Biochemist: The target is an HPt domain-containing protein from Telmatospirillum siberiense, and this sequence may be just one domain of it: MMKVGQMTSWNSEKILDPGPLTEAFGSIDADARKTLELFLTSTRPLLGALQMKLLTGDLSGAAAAAHSAKGAANVTGAFRLGSLCAEICTLLRQGDGERAQALAIGLPDAFAEVQEAIRRL

The starting design is a 73-residue minibinder: MPAEISEPELAAFLFHGQVLELARRRGSPRGTRRFAERFADQLRLFAGSPGAAEVLRGLSRDELAEVREVLRE

The predicted pose of the binder on its target:
Amino acid sequence: MMKVGQMTSWNSEKILDPGPLTEAFGSIDADARKTLELFLTSTRPLLGALQMKLLTGDLSGAAAAAHSAKGAANVTGAFRLGSLCAEICTLLRQGDGERAQALAIGLPDAFAEVQEAIRRL
Amino acid sequence: MPAEISEPELAAFLFHGQVLELARRRGSPRGTRRFAERFADQLRLFAGSPGAAEVLRGLSRDELAEVREVLRE
């Protein structure tokens, strides 16, 4: 049961929704699968950069990295990871690096869930 | 002008350009517009960097036209 005061439910989003890529390519075909591979190879180091920028106090750089990761995740249908990145970005724009860092602890698991979901396609 | 785009940021930029090309080659108007919208977001983040200029030079005429339409909206 969700607690009162938690209006964002990023963890209730789908790990990987085939809808966006099916709309773009007609099915989860070779082009859609290439898109997912490109997503994984581009996004893992970007999330690493996001976490490093949080550790070094570069909040504006972290927000840019979070925004970029959100965009990649949403275009591929990785909505749970995308929503987590969106929430991190929002907190960083508000100057709340501590809460952003706390949410960022979940990034490795959220990425691993996407990676596993892609493997099962 | 900001510092040179980092390797991870360049990789994210390239990802959006590559998927835009895939959708264009498929002849998918919805896919092309969707990926052009995401590429335009990346361009707004990193505009002016040498890495962004290199990615832009790699786009086709049709891809550039779609990105320009999104930016005008």

Where do they meet?

Structural biologist: The structures are computed, and every effect on binding comes from a calculation, not an experiment. The site is mostly helical. On the binder's first helix, Phe15 lies against target Thr35, Leu38, Phe39, Ala72 and Val75, while Arg26 forms salt bridges with target Asp29 and Asp31. On its second helix, Phe35 covers target Ala24, Phe25 and Val75, and Arg30 and Arg34 pair with target Glu23.

Biochemist: What does G31A do in the binder's second helix?

Structural biologist: Predicted binding is essentially unchanged. Gly31 only grazes target Ala24. Alanine generally suits a helix better than glycine, but this complex cannot be modelled reliably, so the new methyl's position is uncertain. The starting sequence remains the working design.

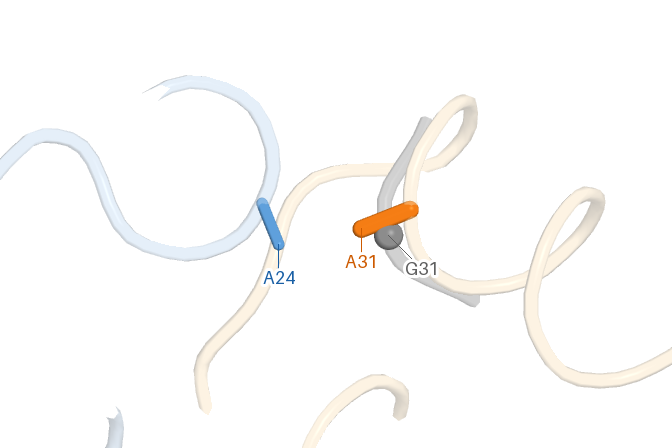
G31A beside target Ala24, with the old side chain in gray, the new one in orange and target residues in blue. Here and below, any dashes link polar atoms that lie close in one sampled model; the text goes by what most predictions agree on, which may be fewer bonds.

Biochemist: And V19I, in the first helix?

Structural biologist: That edit is predicted to improve binding. Val19 rests against target Thr35; isoleucine keeps that contact and reaches target Val75 too. Binder Phe15 also gains contact with target Ser42. The extra carbon probably fills a small nonpolar gap, and this becomes the working design.

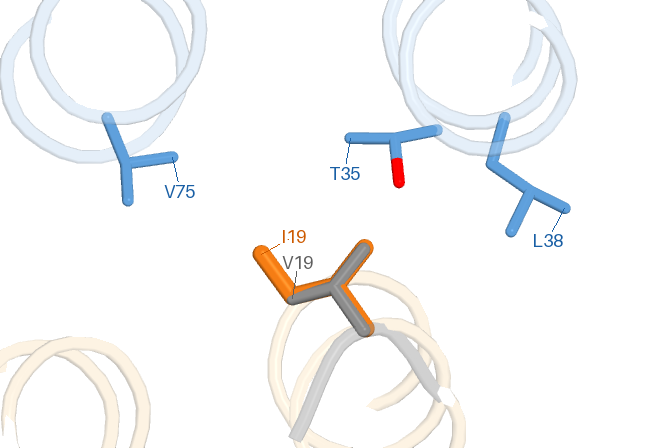
V19I with target Thr35, Leu38 and Val75.

Biochemist: How does D41L fare in the second helix?

Structural biologist: It leaves the predicted stability of the complex about the same. Asp41 brushes target His67, and leucine finds no lasting partner. A greasy side chain presumably has little to bury here, so Asp41 stays.

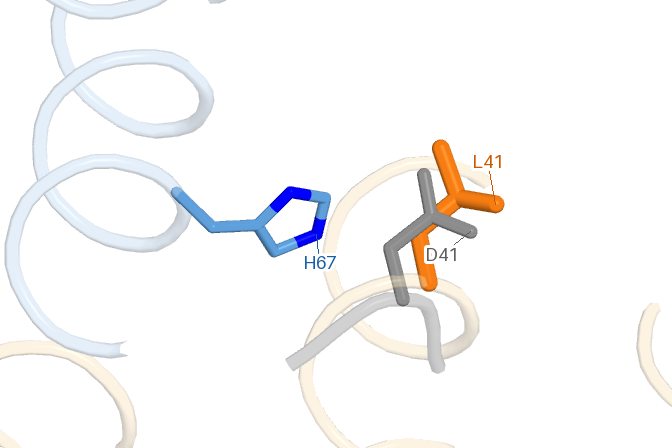
D41L near target His67.

Biochemist: What about I19F?

Structural biologist: Predicted binding is much weaker. Ile19 fits against target Thr35 and Val75, whereas the phenylalanine design has no trustworthy placement. My inference is that the rigid ring is too bulky for that space. We keep isoleucine.

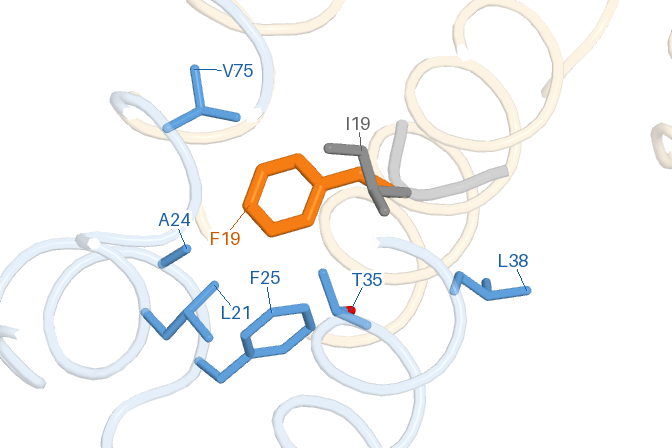
I19F among target Leu21, Ala24, Phe25, Thr35, Leu38 and Val75.

Biochemist: Suppose we make E9S/I19T, both in the first helix.

Structural biologist: Together they are predicted to destabilize the complex, and neither is kept. Glu9 lightly touches a stretch of target that includes Lys53, Ala64 and Ala65, and serine is shorter and uncharged. Threonine puts a hydroxyl where Ile19 offers hydrocarbon to target Thr35 and Val75. Either could matter, and the new arrangement is too uncertain to say which.

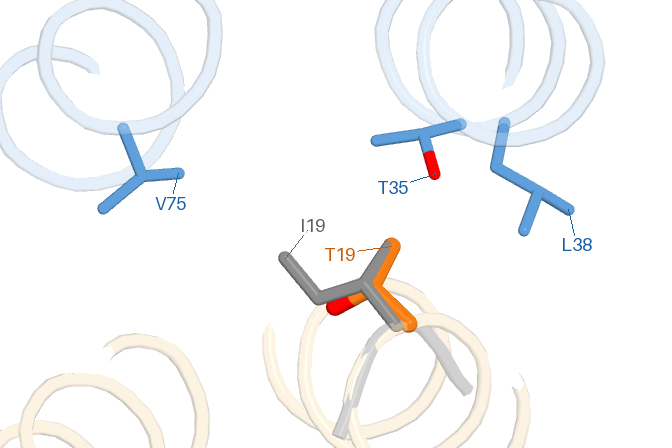
The I19T edit with target Thr35, Leu38 and Val75.

Biochemist: Does F46V, in the second helix, change anything?

Structural biologist: Predicted binding hardly moves. Neither side chain contacts the target consistently. The salt bridges from binder Arg30 and Arg34 to target Glu23 drop out, which suggests they are not decisive. The working design retains Phe46.

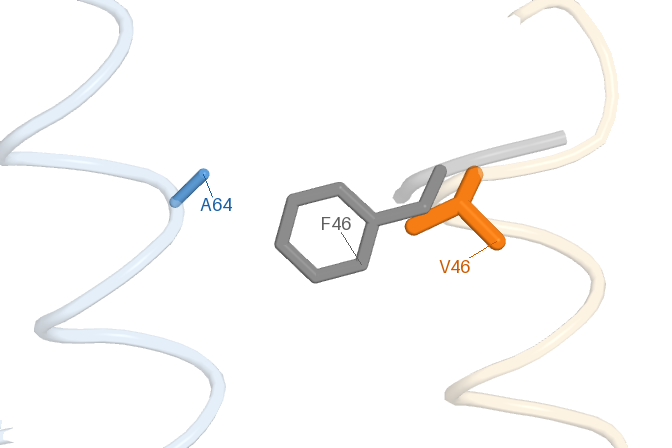
F46V near target Ala64.

Biochemist: What comes of A12D/F15L in the first helix?

Structural biologist: The pair is predicted to impair binding severely. Ala12 skims target Ser42, Leu46 and Ser68, while Phe15 fills the largely nonpolar patch around target Leu38, Phe39 and Ala72. Leucine may underfill that patch, and aspartate may bring a charge into cramped surroundings. No dependable pose emerges and the effects cannot be separated. Both edits are dropped.

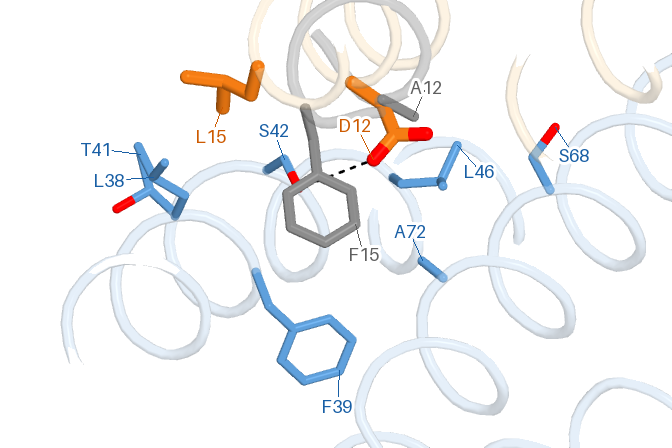
A12D/F15L with target Leu38, Phe39, Ser42, Leu46, Ser68 and Ala72.

Biochemist: And I19A/Q42L, one edit in each helix?

Structural biologist: Predicted binding is weaker, so the working design stands. Alanine removes most of the side chain that meets target Thr35 and Val75, and leucine cannot make Gln42's hydrogen bond to target Ser68. The binder's position is unresolved, and this design alone cannot assign the loss to either edit.

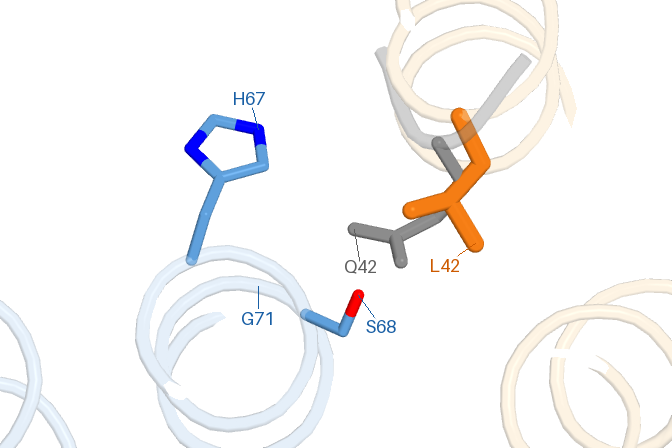
The Q42L edit beside target His67, Ser68 and Gly71.

Biochemist: What happens with Q18G, in the first helix?

Structural biologist: It is predicted to destabilize the complex. Gln18 leans on target Leu38. Glycine gives up that side chain and tends to loosen helices; either could explain the result, though the modelled pose is unreliable. Gln18 stays.

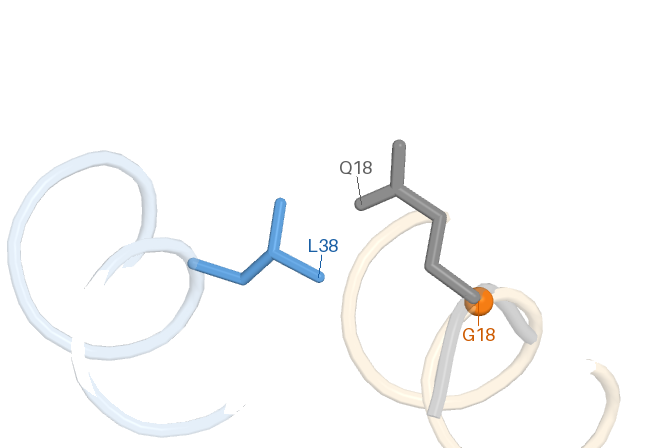
Q18G next to target Leu38.

Biochemist: What does Q42L do on its own?

Structural biologist: There is no appreciable change in predicted binding. Leucine still touches target Ser68 but loses the hydrogen bond, and binder Arg30 loses its salt bridge to target Glu23. That hydrogen bond seems dispensable, which points to I19A as the likelier cause of the earlier pair's loss. With nothing gained, we keep Gln42.

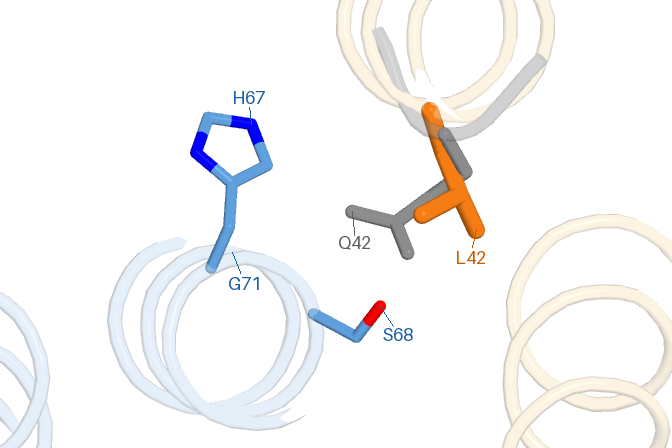
Q42L with target His67, Ser68 and Gly71.

Biochemist: How about F15N?

Structural biologist: A large loss of binding is predicted. Phe15 spans target Thr35, Leu38, Phe39, Ser42, Ala72 and Val75, and with asparagine the binder has no convincing placement. A small polar amide is probably a poor substitute for a ring on this surface, consistent with the design containing F15L. Phenylalanine remains.

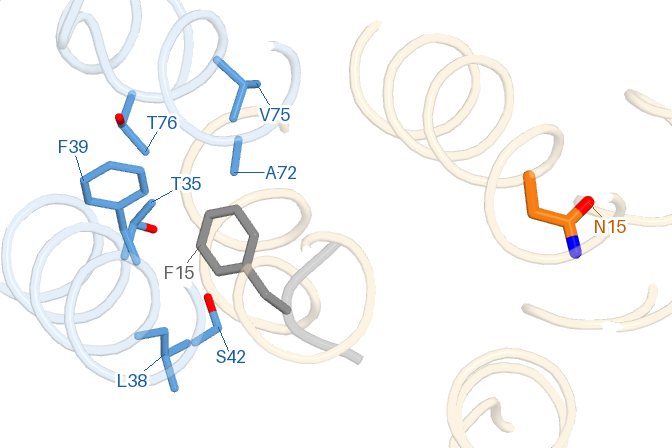
F15N laid onto the earlier design's pose, with target Thr35, Leu38, Phe39, Ser42, Ala72 and Val75.

Biochemist: And its neighbor, with H16Y?

Structural biologist: This edit is predicted to stabilize the complex greatly. In the working design, His16 makes only glancing contact with target Ser68, Gly71, Ala72 and Val75. Tyrosine settles against Ala72 and hydrogen-bonds to its backbone. Small residues like glycine and alanine leave a helix's backbone accessible, which probably suits the longer ring and its hydroxyl.

Elsewhere, binder Glu9 gains hydrogen bonds to target Ser68 and the Ala65 backbone, and binder Ala11 meets target Ser42. A few contacts fade, including binder Ile19's with target Val75. This is the new working design.

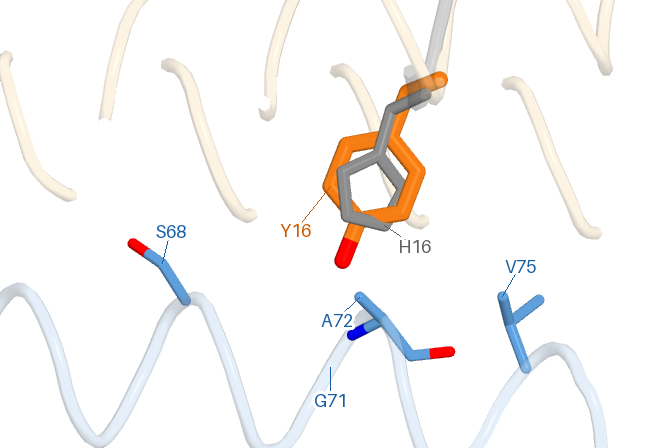
H16Y with target Ser68, Gly71, Ala72 and Val75.

Biochemist: What about I5L, in the loop before the first helix?

Structural biologist: Predicted binding is far weaker. Neither residue has a steady partner on the target, so direct contacts don't explain it. Binder Glu9 loses both hydrogen bonds, although binder Tyr16 and Arg38 gain contact with target Gly71. The loop may influence how the helix sits, but that is conjecture. Ile5 stays.

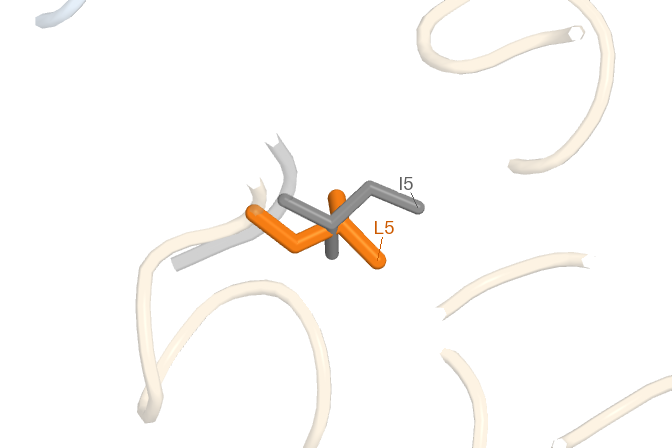
I5L, with no target residue close enough to be drawn.

Biochemist: And the combination I5L/L45R, which also changes the second helix?

Structural biologist: It is predicted to impair binding heavily and is set aside. Leu45 lies against target Ala64 and His67. Arginine keeps those contacts but brings its positive charge near target Arg93. Leu5 again has no stable contact, and binder Glu9's hydrogen bonds again disappear. Since I5L alone is so costly, this says little about arginine's share.

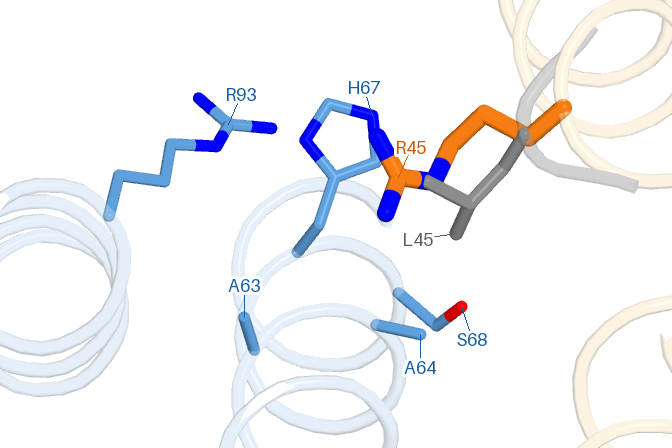
The L45R edit among target Ala63, Ala64, His67, Ser68 and Arg93.

Biochemist: Then what does L45R do alone?

Structural biologist: By itself it is predicted to destabilize the complex sharply. Arginine still meets target Ala64 and His67, and even hydrogen-bonds to Ser68 and the Ala64 backbone, while binder Phe15 loses contact with target Val75. The close approach to target Arg93 does not recur, so repulsion is an incomplete explanation. Perhaps partly burying a charge costs more than those bonds repay. We keep Leu45.

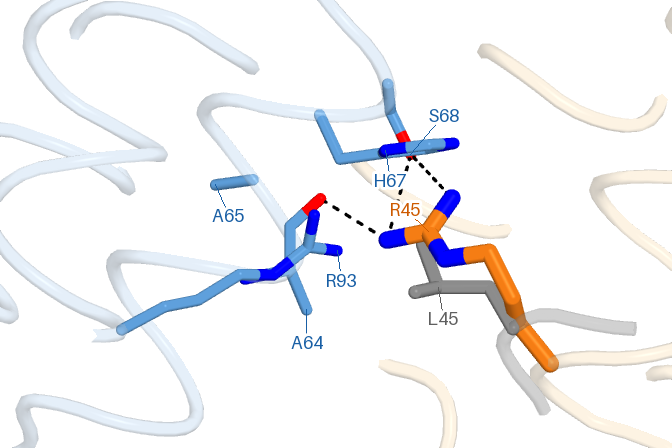
L45R with target Ala64, Ala65, His67, Ser68 and Arg93.

Biochemist: How does A12V/L22R fare, in the first helix?

Structural biologist: Predicted binding is stronger. Like Leu22, Arg22 lies along target Phe25 and Lys34, and it adds a salt bridge to target Asp31. Arginine's hydrocarbon stem can stand in for leucine while its tip reaches the acid. Val12 grazes target Leu46, as alanine does, and also Ser68. The salt bridge is a plausible contributor, but neither edit appears alone, so the credit belongs to the pair. Both enter the working design.

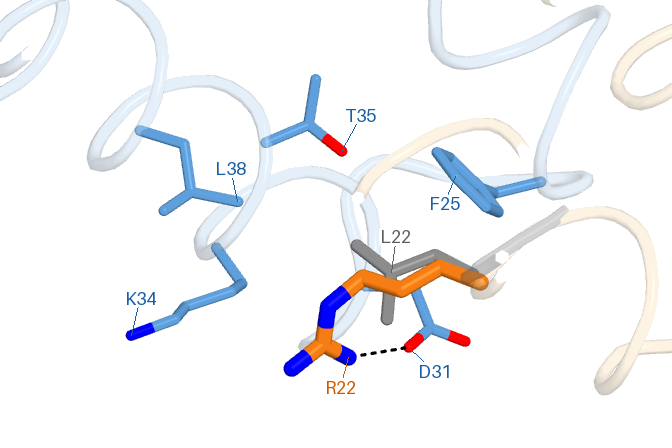
The L22R edit with target Phe25, Asp31, Lys34, Thr35 and Leu38.

Biochemist: Which design is best overall?

Structural biologist: That one, carrying A12V/H16Y/V19I/L22R. Its predicted binding is much stronger than the starting design's, and its interface is modelled with confidence. Its sequence is: MPAEISEPELAVFLFYGQILERARRRGSPRGTRRFAERFADQLRLFAGSPGAAEVLRGLSRDELAEVREVLRE

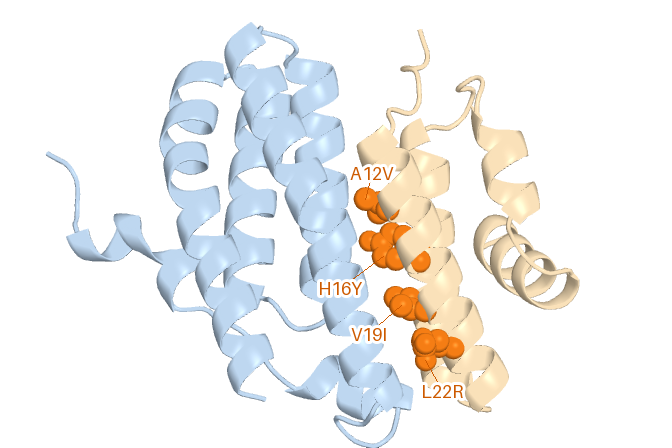
The whole final complex, with the target in pale blue, the binder in pale orange and side chains that differ from the start as orange spheres.

Biochemist: So what does this target want from a binder?

Structural biologist: The predictions favor a first helix with Phe15 on the target's nonpolar patch around Leu38 and Phe39, and Tyr16 reaching the backbone at target Gly71 and Ala72. Beside them, they favor a medium-sized hydrophobic residue at binder position 19, isoleucine being the best tried, and Gln18 against target Leu38.

Toward the target's acidic Asp29 and Asp31, the best model places binder Arg26 and Arg22, the latter supported only together with Val12. Binder Glu9 hydrogen-bonds to target Ala65 and Ser68, and binder Phe35 covers target Ala24, Phe25 and Val75, though neither is varied alone. Leucine is preferred at binder position 45, against target Ala64 and His67, while the edits at 31, 41, 42 and 46 make little difference.

The predictions argue against a small polar residue at binder position 15, glycine at 18, a bulky ring and probably alanine at 19, and arginine at 45. They also disfavor leucine in place of Ile5, even though that position makes no steady contact with the target.